User: My target is a plasmid stabilization system protein from Cyanobacteriota, and my binder is an antibody Fv.

Target: MEVVWSSGFKRSFRKITKKTPQLKNQIVNVLRLLTDDPFTPSLKSHKLGGNLAGLWSCSVTYDCRIIFNFSEDEELLEMVILLIDIGSHDEVY

Starting Fv: VH: QVQLVQSGAEVKKPGSSVKVSCKASGGSFSSYSMHWVRQAPGQGLEWIGRILLSKGITNYNQKFKGRATITADKSTSTAYMELSSLRSEDTAVYYCARAREDQPGNFGYWGQGTLVTVSS VL: QIQLTQSPSSLSASVGDRVTITCSASSSVKFIYWYQQKPGKAPKAWIYYTNQLQSGVPSRFSGSGSGTDYTLTISSLQPEDFATYYCQQVGKGSITFGGGTKVEIK

In silico complex, binder last:
Amino acid sequence: MEVVWSSGFKRSFRKITKKTPQLKNQIVNVLRLLTDDPFTPSLKSHKLGGNLAGLWSCSVTYDCRIIFNFSEDEELLEMVILLIDIGSHDEVY
Amino acid sequence: QVQLVQSGAEVKKPGSSVKVSCKASGGSFSSYSMHWVRQAPGQGLEWIGRILLSKGITNYNQKFKGRATITADKSTSTAYMELSSLRSEDTAVYYCARAREDQPGNFGYWGQGTLVTVSS
Amino acid sequence: QIQLTQSPSSLSASVGDRVTITCSASSSVKFIYWYQQKPGKAPKAWIYYTNQLQSGVPSRFSGSGSGTDYTLTISSLQPEDFATYYCQQVGKGSITFGGGTKVEIK
């Protein structure tokens, strides 16, 4: 499944990898798993509720999450994963 | 709640055309795709095509070889599917269907269906 | 161009039985969607994103699978589950449905 980066995700990715460079390889591995199968068990993907209803979360580490959604490419009728945000549990929830 | 109401049943001769309408209510008309799906008697579901209402972009099943034309009228919240050069094998129930905006590909809303009979 | 082959095309089972319906894709797909259709009615969305139950669908239904092989399972068949079930995929500018599986209660 194609993975699309939002501008917010790009900003958060740059911030977290500058602050904690050792996370970069783990994040890239999670993005690879999302591309292959977003329901891969190690990702622990789940729907969010409340003000984040309609969005999904998956794990990078115990305290690092990626927020994403499923979207449709408007012209190609293709399903894509839209990356919304990345950060600690408290920062993204 | 979203409701899709279709035009009534039609009986057509081979070689003619039919245009089926689908009026949407209870939601934003322009925020989603409207799909058309048909089902011949005793047969499965067959996708015809869709229109992305916000931009007018269409995609068609190649099987229809340019015979199908999908359009929309935003002012009346109505989508249309026209099928030309009708044959007896085009006898089917024709459905309009809409995916939920937050669940692409999940056809959560269906019209009641329109029976089109092509009699020889 | 992806073909979906459902198996079996029909089945008969008793109330309380576990029923499994398969959907096989000609090449790898992203998600499988399932629809329930009763005679004379439009299809109803039943399972989306392979394993997510539509609101109002009983918990005895589940979906699973990946790649080319997918299943819909009814853990304890009930009389109201008599219907035809269709799988569906979205990809490459088109939508494809499986041929359907008719479930009959003995």

What site does the antibody recognize?

Reply: The site has two parts. An acidic stretch carrying Glu72, Glu74 and Glu75 faces the heavy chain (HC), while a hydrophobic patch of Met1, Phe39, Phe70 and Met79 faces the light chain (LC). Both chains meet at Leu77.

Every structure and binding outcome here is a prediction, with nothing measured. Binder residues carry HC or LC, and unprefixed residues belong to the target. Numbering runs sequentially along each chain, not by an antibody scheme. Each mutant is compared with its parent, the best design so far.

User: What happens with LC K92N and LC S94T?

Reply: In CDR-L3, LC Lys92 hydrogen-bonds to Glu78 through its backbone, and LC Ser94 grazes Leu77. The predicted effect is neutral, so the starting design remains the parent. Both contacts persist, plausibly because a backbone bond needs no particular side chain.

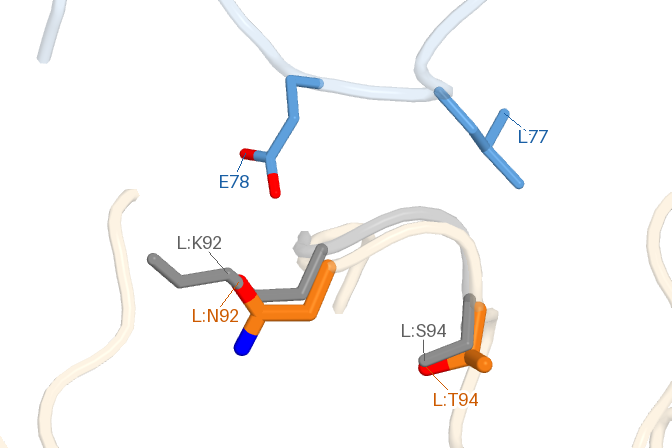
LC K92N and LC S94T beside Leu77 and Glu78, with old side chains gray, new ones orange and target residues blue. Throughout, dashed lines are the polar contacts of just the one model drawn; the text counts only contacts that most of the models share.

User: How about HC R50W with LC V90L?

Reply: HC Arg50, in CDR-H2, forms a salt bridge with Glu72 and a hydrogen bond to the Glu74 backbone. Like LC Val90, it also rests against Leu77. The modelled interaction gets weaker. Both replacements touch Leu77, and LC Leu90 reaches Met79, but that probably cannot repay the loss of arginine's polar contacts.

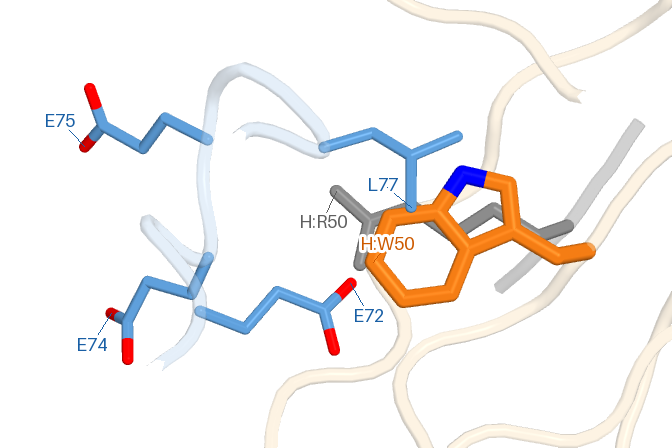
HC R50W with Glu72, Glu74, Glu75 and Leu77.

User: And HC I57N with LC Y49L?

Reply: HC Ile57 leans on Glu75, while LC Tyr49, in CDR-L2, covers Phe39, Phe70 and Met79. The pair is computed to be unfavorable. HC Asn57 hydrogen-bonds to Glu75, and LC Leu49 keeps all three partners. Leucine may cover them less well than a ring, though either mutation could be responsible.

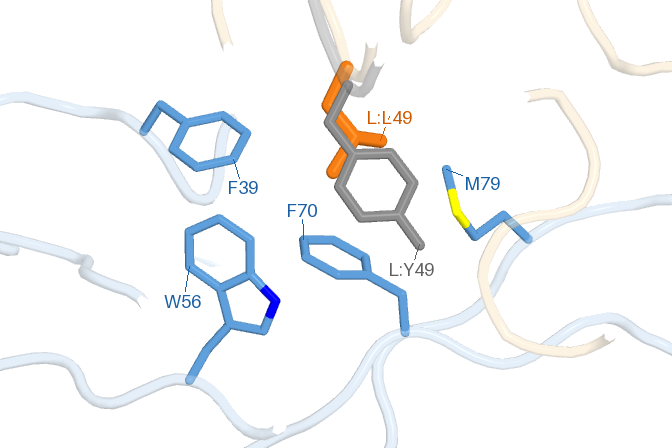
LC Y49L with Phe39, Trp56, Phe70 and Met79.

User: What do HC R50Y and LC V90Y do?

Reply: They replace two residues flanking Leu77, including the arginine that holds Glu72 and Glu74. This is predicted to diminish binding sharply. No reliable pose emerges, so lost charge and crowding by two rings are only possible explanations.

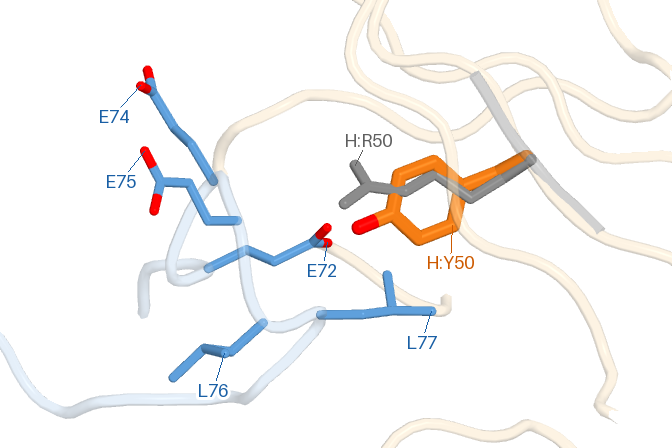
HC R50Y laid onto the parent's pose, with Glu72, Glu74, Glu75, Leu76 and Leu77.

User: What about HC L52N with LC G91Y?

Reply: HC Leu52 lies against Glu74, and LC Gly91 skims Leu77 and Glu78. The modelled interaction stays about level, and the parent is kept. Neither new residue makes a lasting contact, suggesting that these two positions contribute little directly.

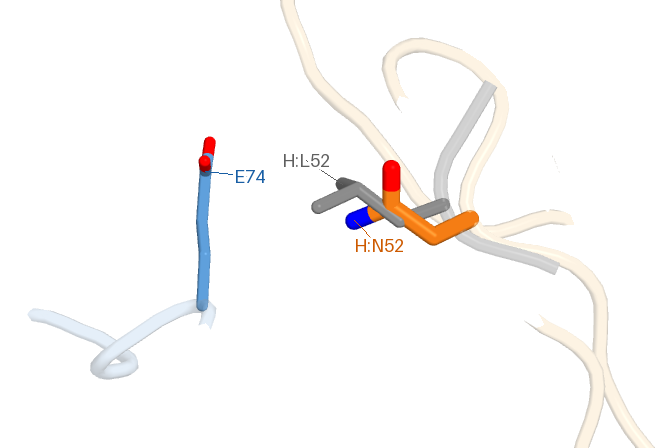
HC L52N beside Glu74.

User: How does HC I57F with LC Y33T fare?

Reply: HC Ile57 contacts Glu75, and LC Tyr33, in CDR-L1, only brushes Met79. The predicted effect is negative. HC Phe57 spans Glu74 and Glu75, but LC Thr33 has no stable contact, LC Phe31 loses Phe39 and Phe70, and LC Val90 leaves Leu77. The tyrosine may help position its neighbors.

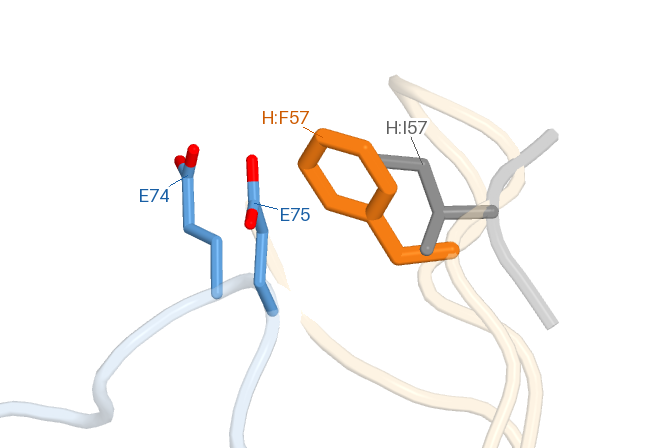
HC I57F beside Glu74 and Glu75.

User: And LC G91T with LC G93N?

Reply: LC Gly91 sits lightly against Leu77 and Glu78, while LC Gly93 shares a backbone hydrogen bond with Leu76. The modelled interaction weakens. Both replacements merely graze the target, and the bonds to Leu76 and from LC Lys92 to Glu78 disappear. Glycine probably permits a loop shape that aligns those bonds.

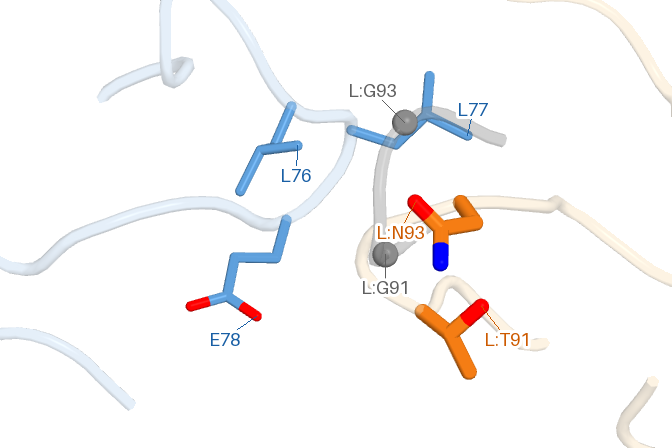
LC G93N and LC G91T with Leu76, Leu77 and Glu78.

User: What comes of LC F31G with LC S94Y?

Reply: LC Phe31 touches Met1, Phe39, Phe70 and Met79, whereas LC Ser94 hardly reaches Leu77. This mutant is computed to be highly unfavorable and has no dependable pose. Glycine presumably leaves the hydrophobic patch uncovered, although the added tyrosine could also interfere.

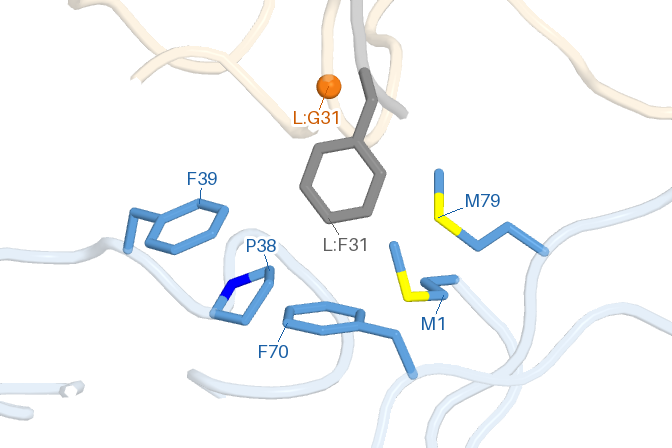
LC F31G with Met1, Pro38, Phe39, Phe70 and Met79.

User: How about LC Y33R with LC Y49A?

Reply: LC Tyr33 is at the edge of Met79, and LC Tyr49 lies across Phe39, Phe70 and Met79. The mutations are predicted to diminish binding. LC Arg33 only skims Glu72 and Met79, while LC Ala49 makes no steady contact, probably being too short to reach the patch.

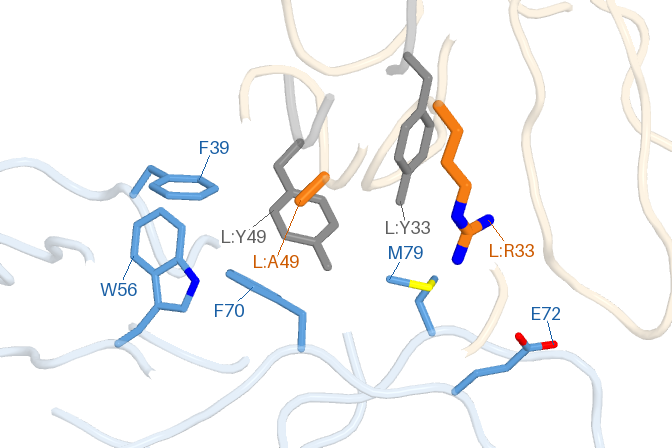
LC Y49A and LC Y33R with Phe39, Trp56, Phe70, Glu72 and Met79.

User: And LC Y49F with LC K92H?

Reply: LC Tyr49 sits on that same patch, and the LC Lys92 backbone bonds to Glu78. Here the predicted effect is negative. Both replacements preserve those contacts, so the contacts leave the result unexplained.

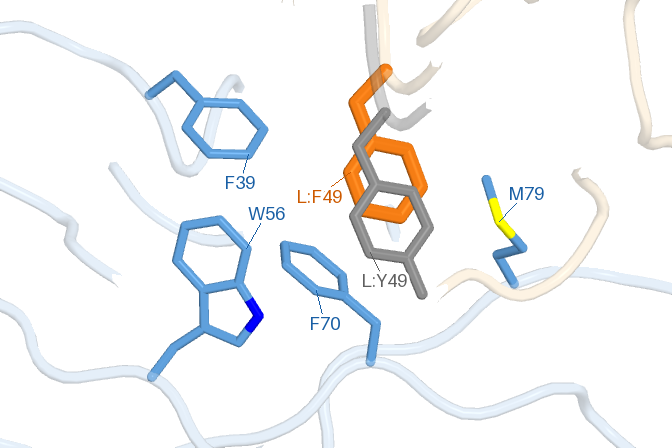
LC Y49F with Phe39, Trp56, Phe70 and Met79.

User: What happens with HC I57Y and LC N51I?

Reply: HC Ile57 rests on Glu75, and LC Asn51 just reaches Phe39. Predicted binding is essentially unchanged, so neither is kept. HC Tyr57 touches Glu74 and hydrogen-bonds to Glu75, while LC Ile51 settles against Phe39. These added contacts may be too peripheral to matter.

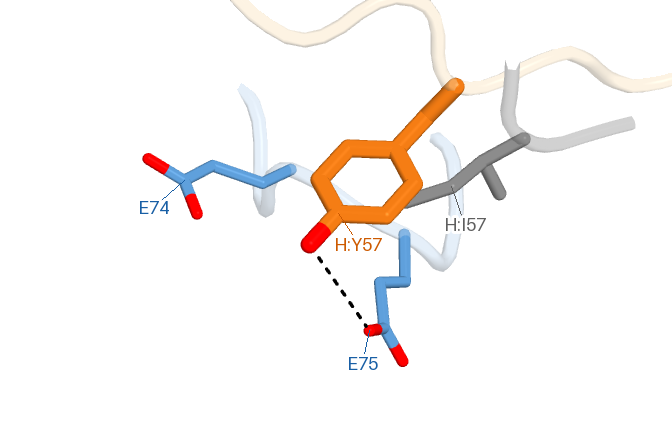
HC I57Y beside Glu74 and Glu75.

User: What about HC P104D with LC F31M?

Reply: HC Pro104, in CDR-H3, nestles against Phe70, Ser71, Glu72 and Met79, and LC Phe31 covers the hydrophobic patch. The modelled interaction gets much weaker, with no trustworthy pose. Aspartate would plausibly be repelled by Glu72 and costly to bury, but its effect cannot be separated from the methionine's.

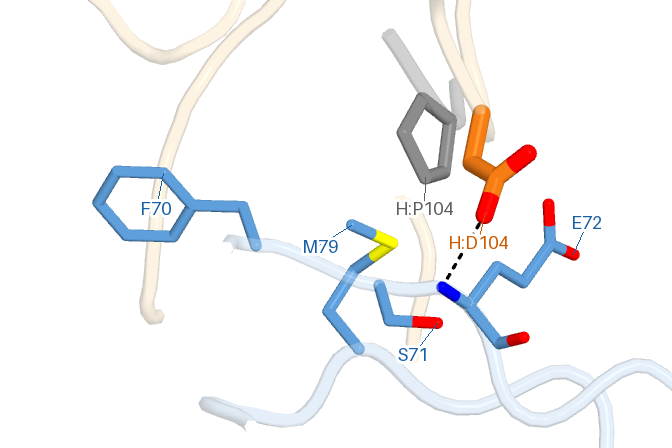
HC P104D with Phe70, Ser71, Glu72 and Met79.

User: How does LC K30D with LC Y33I fare?

Reply: LC Lys30 lies against Met1, and LC Tyr33 brushes Met79. The pair is computed to be neutral, leaving the parent in place. LC Asp30 still touches Met1, while LC Ile33 has no lasting contact and some neighboring packing is lost. Neither the positive charge nor the ring appears essential.

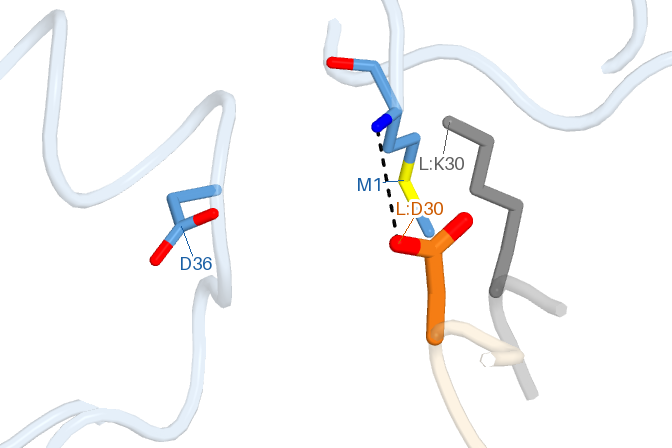
LC K30D beside Met1 and Asp36.

User: And LC F31Y with LC Y49F?

Reply: Both original rings contact Phe39, Phe70 and Met79, and LC Phe31 also meets Met1. The swap is predicted to diminish binding. LC Phe49 keeps its partners, but LC Tyr31 retains only Met1, perhaps because its hydroxyl suits the greasy patch poorly. LC Y49F may share the blame, since both mutants carrying it fall behind.

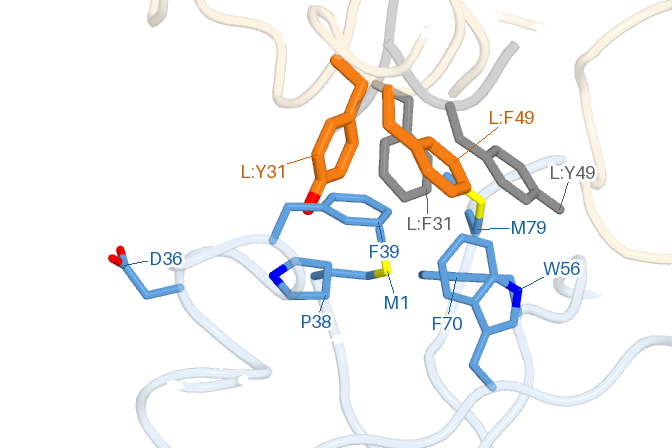
LC F31Y and LC Y49F with Met1, Phe39, Trp56, Phe70 and Met79.

User: What do LC K30S and LC K92N do?

Reply: LC Lys30 touches Met1, and LC Lys92 bonds to Glu78 through its backbone. The modelled interaction gets stronger, and this mutant becomes the parent. Both contacts remain, and HC Asn59 now meets Leu77, although that also happens in poorer mutants. LC K92N was neutral alongside LC S94T, which hints that the compact serine helps without proving it.

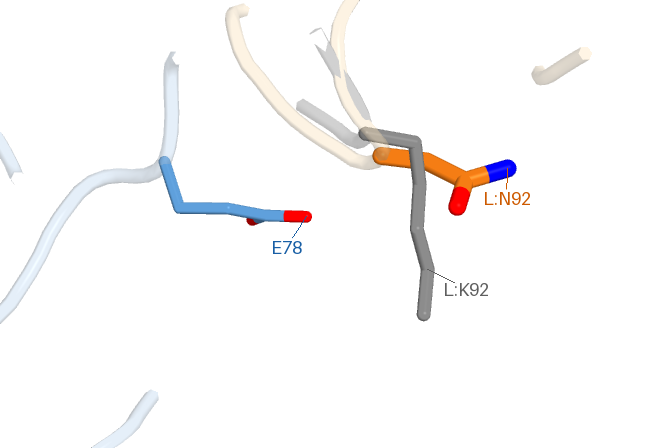
LC K92N beside Glu78.

User: How about LC F31L with LC S94A?

Reply: LC Phe31 spans Met1, Phe39, Phe70 and Met79, and LC Ser94 grazes Leu77. The predicted effect is positive, so both mutations join the parent. LC Leu31 contacts Met1 and Phe70, LC Ala94 still grazes Leu77, and LC Gly93 gains a backbone bond to Leu77. The smaller side chains may let CDR-L3 seat better.

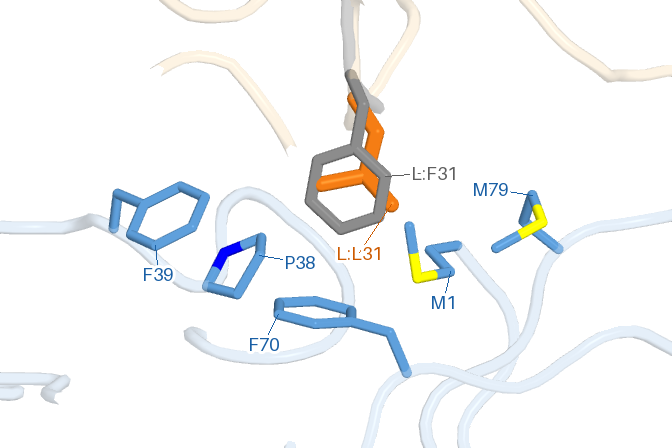
LC F31L with Met1, Pro38, Phe39, Phe70 and Met79.

User: And HC L53P with LC I95V?

Reply: In this parent, neither HC Leu53 in CDR-H2 nor LC Ile95 in CDR-L3 touches the target consistently. The pair is predicted to boost binding and is carried forward. The new residues also lack steady contacts, but HC Lys55 gains a salt bridge with Glu74 and LC Gly93 a backbone bond with Leu76, while LC Asn92 loses its bond to Glu78. An indirect effect on loop shape seems likely.

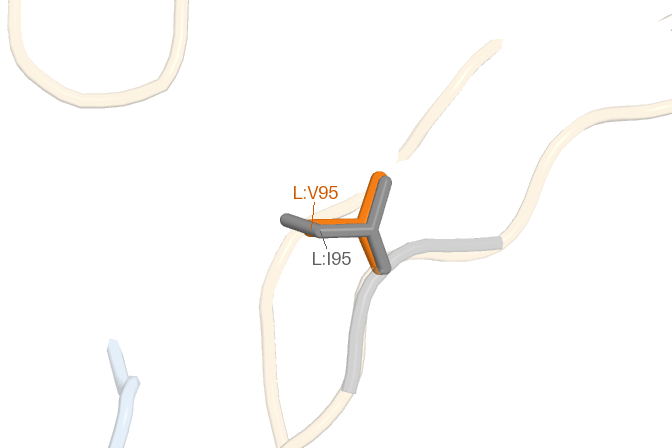
LC I95V, with no target residue near enough to draw.

User: What happens with LC S30Q and LC L31W?

Reply: LC Ser30 touches Met1 and hydrogen-bonds to its backbone, while LC Leu31 now contacts Met1, Phe70 and Met79. The change is computed to be strongly unfavorable. LC Trp31 covers the whole patch, but LC Gln30 switches to the Met79 backbone, and HC Trp47, HC Asn59 and LC Gly93 lose contacts with Leu77. The added bulk probably shifts the antibody.

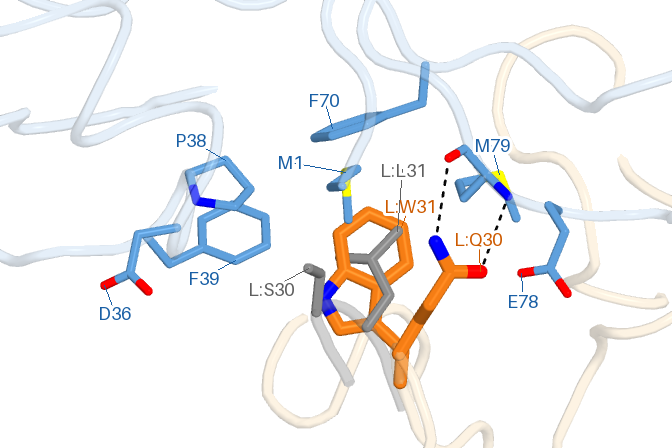
LC L31W and LC S30Q with Met1, Phe39, Phe70, Glu78 and Met79.

User: Which design is best overall?

Reply: It combines HC L53P with LC K30S, F31L, K92N, S94A and I95V. Its modelled interaction is far stronger than the starting design's, and its interface is predicted with confidence.

Best Fv: VH: QVQLVQSGAEVKKPGSSVKVSCKASGGSFSSYSMHWVRQAPGQGLEWIGRILPSKGITNYNQKFKGRATITADKSTSTAYMELSSLRSEDTAVYYCARAREDQPGNFGYWGQGTLVTVSS VL: QIQLTQSPSSLSASVGDRVTITCSASSSVSLIYWYQQKPGKAPKAWIYYTNQLQSGVPSRFSGSGSGTDYTLTISSLQPEDFATYYCQQVGNGAVTFGGGTKVEIK

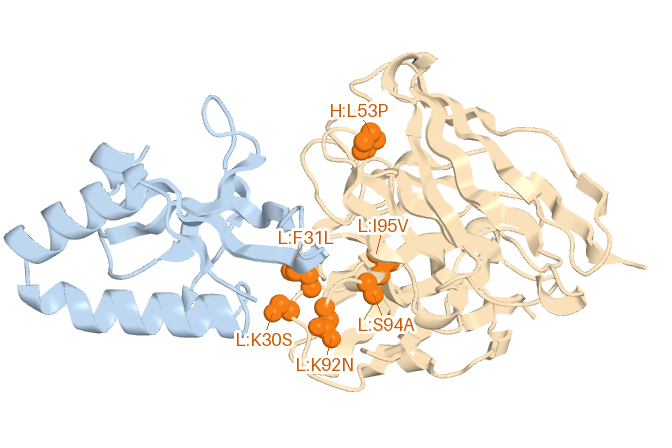
The whole final complex, with the target pale blue, the binder pale orange and side chains that differ from the start as orange spheres.

User: What does this target want from a binder?

Reply: At the acidic stretch, the predictions favor positive residues, HC Arg50 and HC Lys55, with uncharged HC Pro104 nearby against Ser71 and Met79. Around Leu77, they favor packing by HC Trp47, HC Arg50, HC Asn59 and LC Val90, while LC Gly93 pairs with the target's backbone. At the hydrophobic patch, they favor a small residue at LC 30, a medium hydrophobic one at LC 31 and tyrosine at LC 49. HC Pro53, LC Ala94 and LC Val95 may help through loop shape.

Because the mutations come in pairs, individual assignments remain tentative. The predictions argue against aromatics at HC 50, an acid at HC 104, replacing LC Gly93 or LC Tyr49, and glycine or tryptophan at LC 31. They favor covering the patch while preserving the hold on Leu77 over simply adding contacts.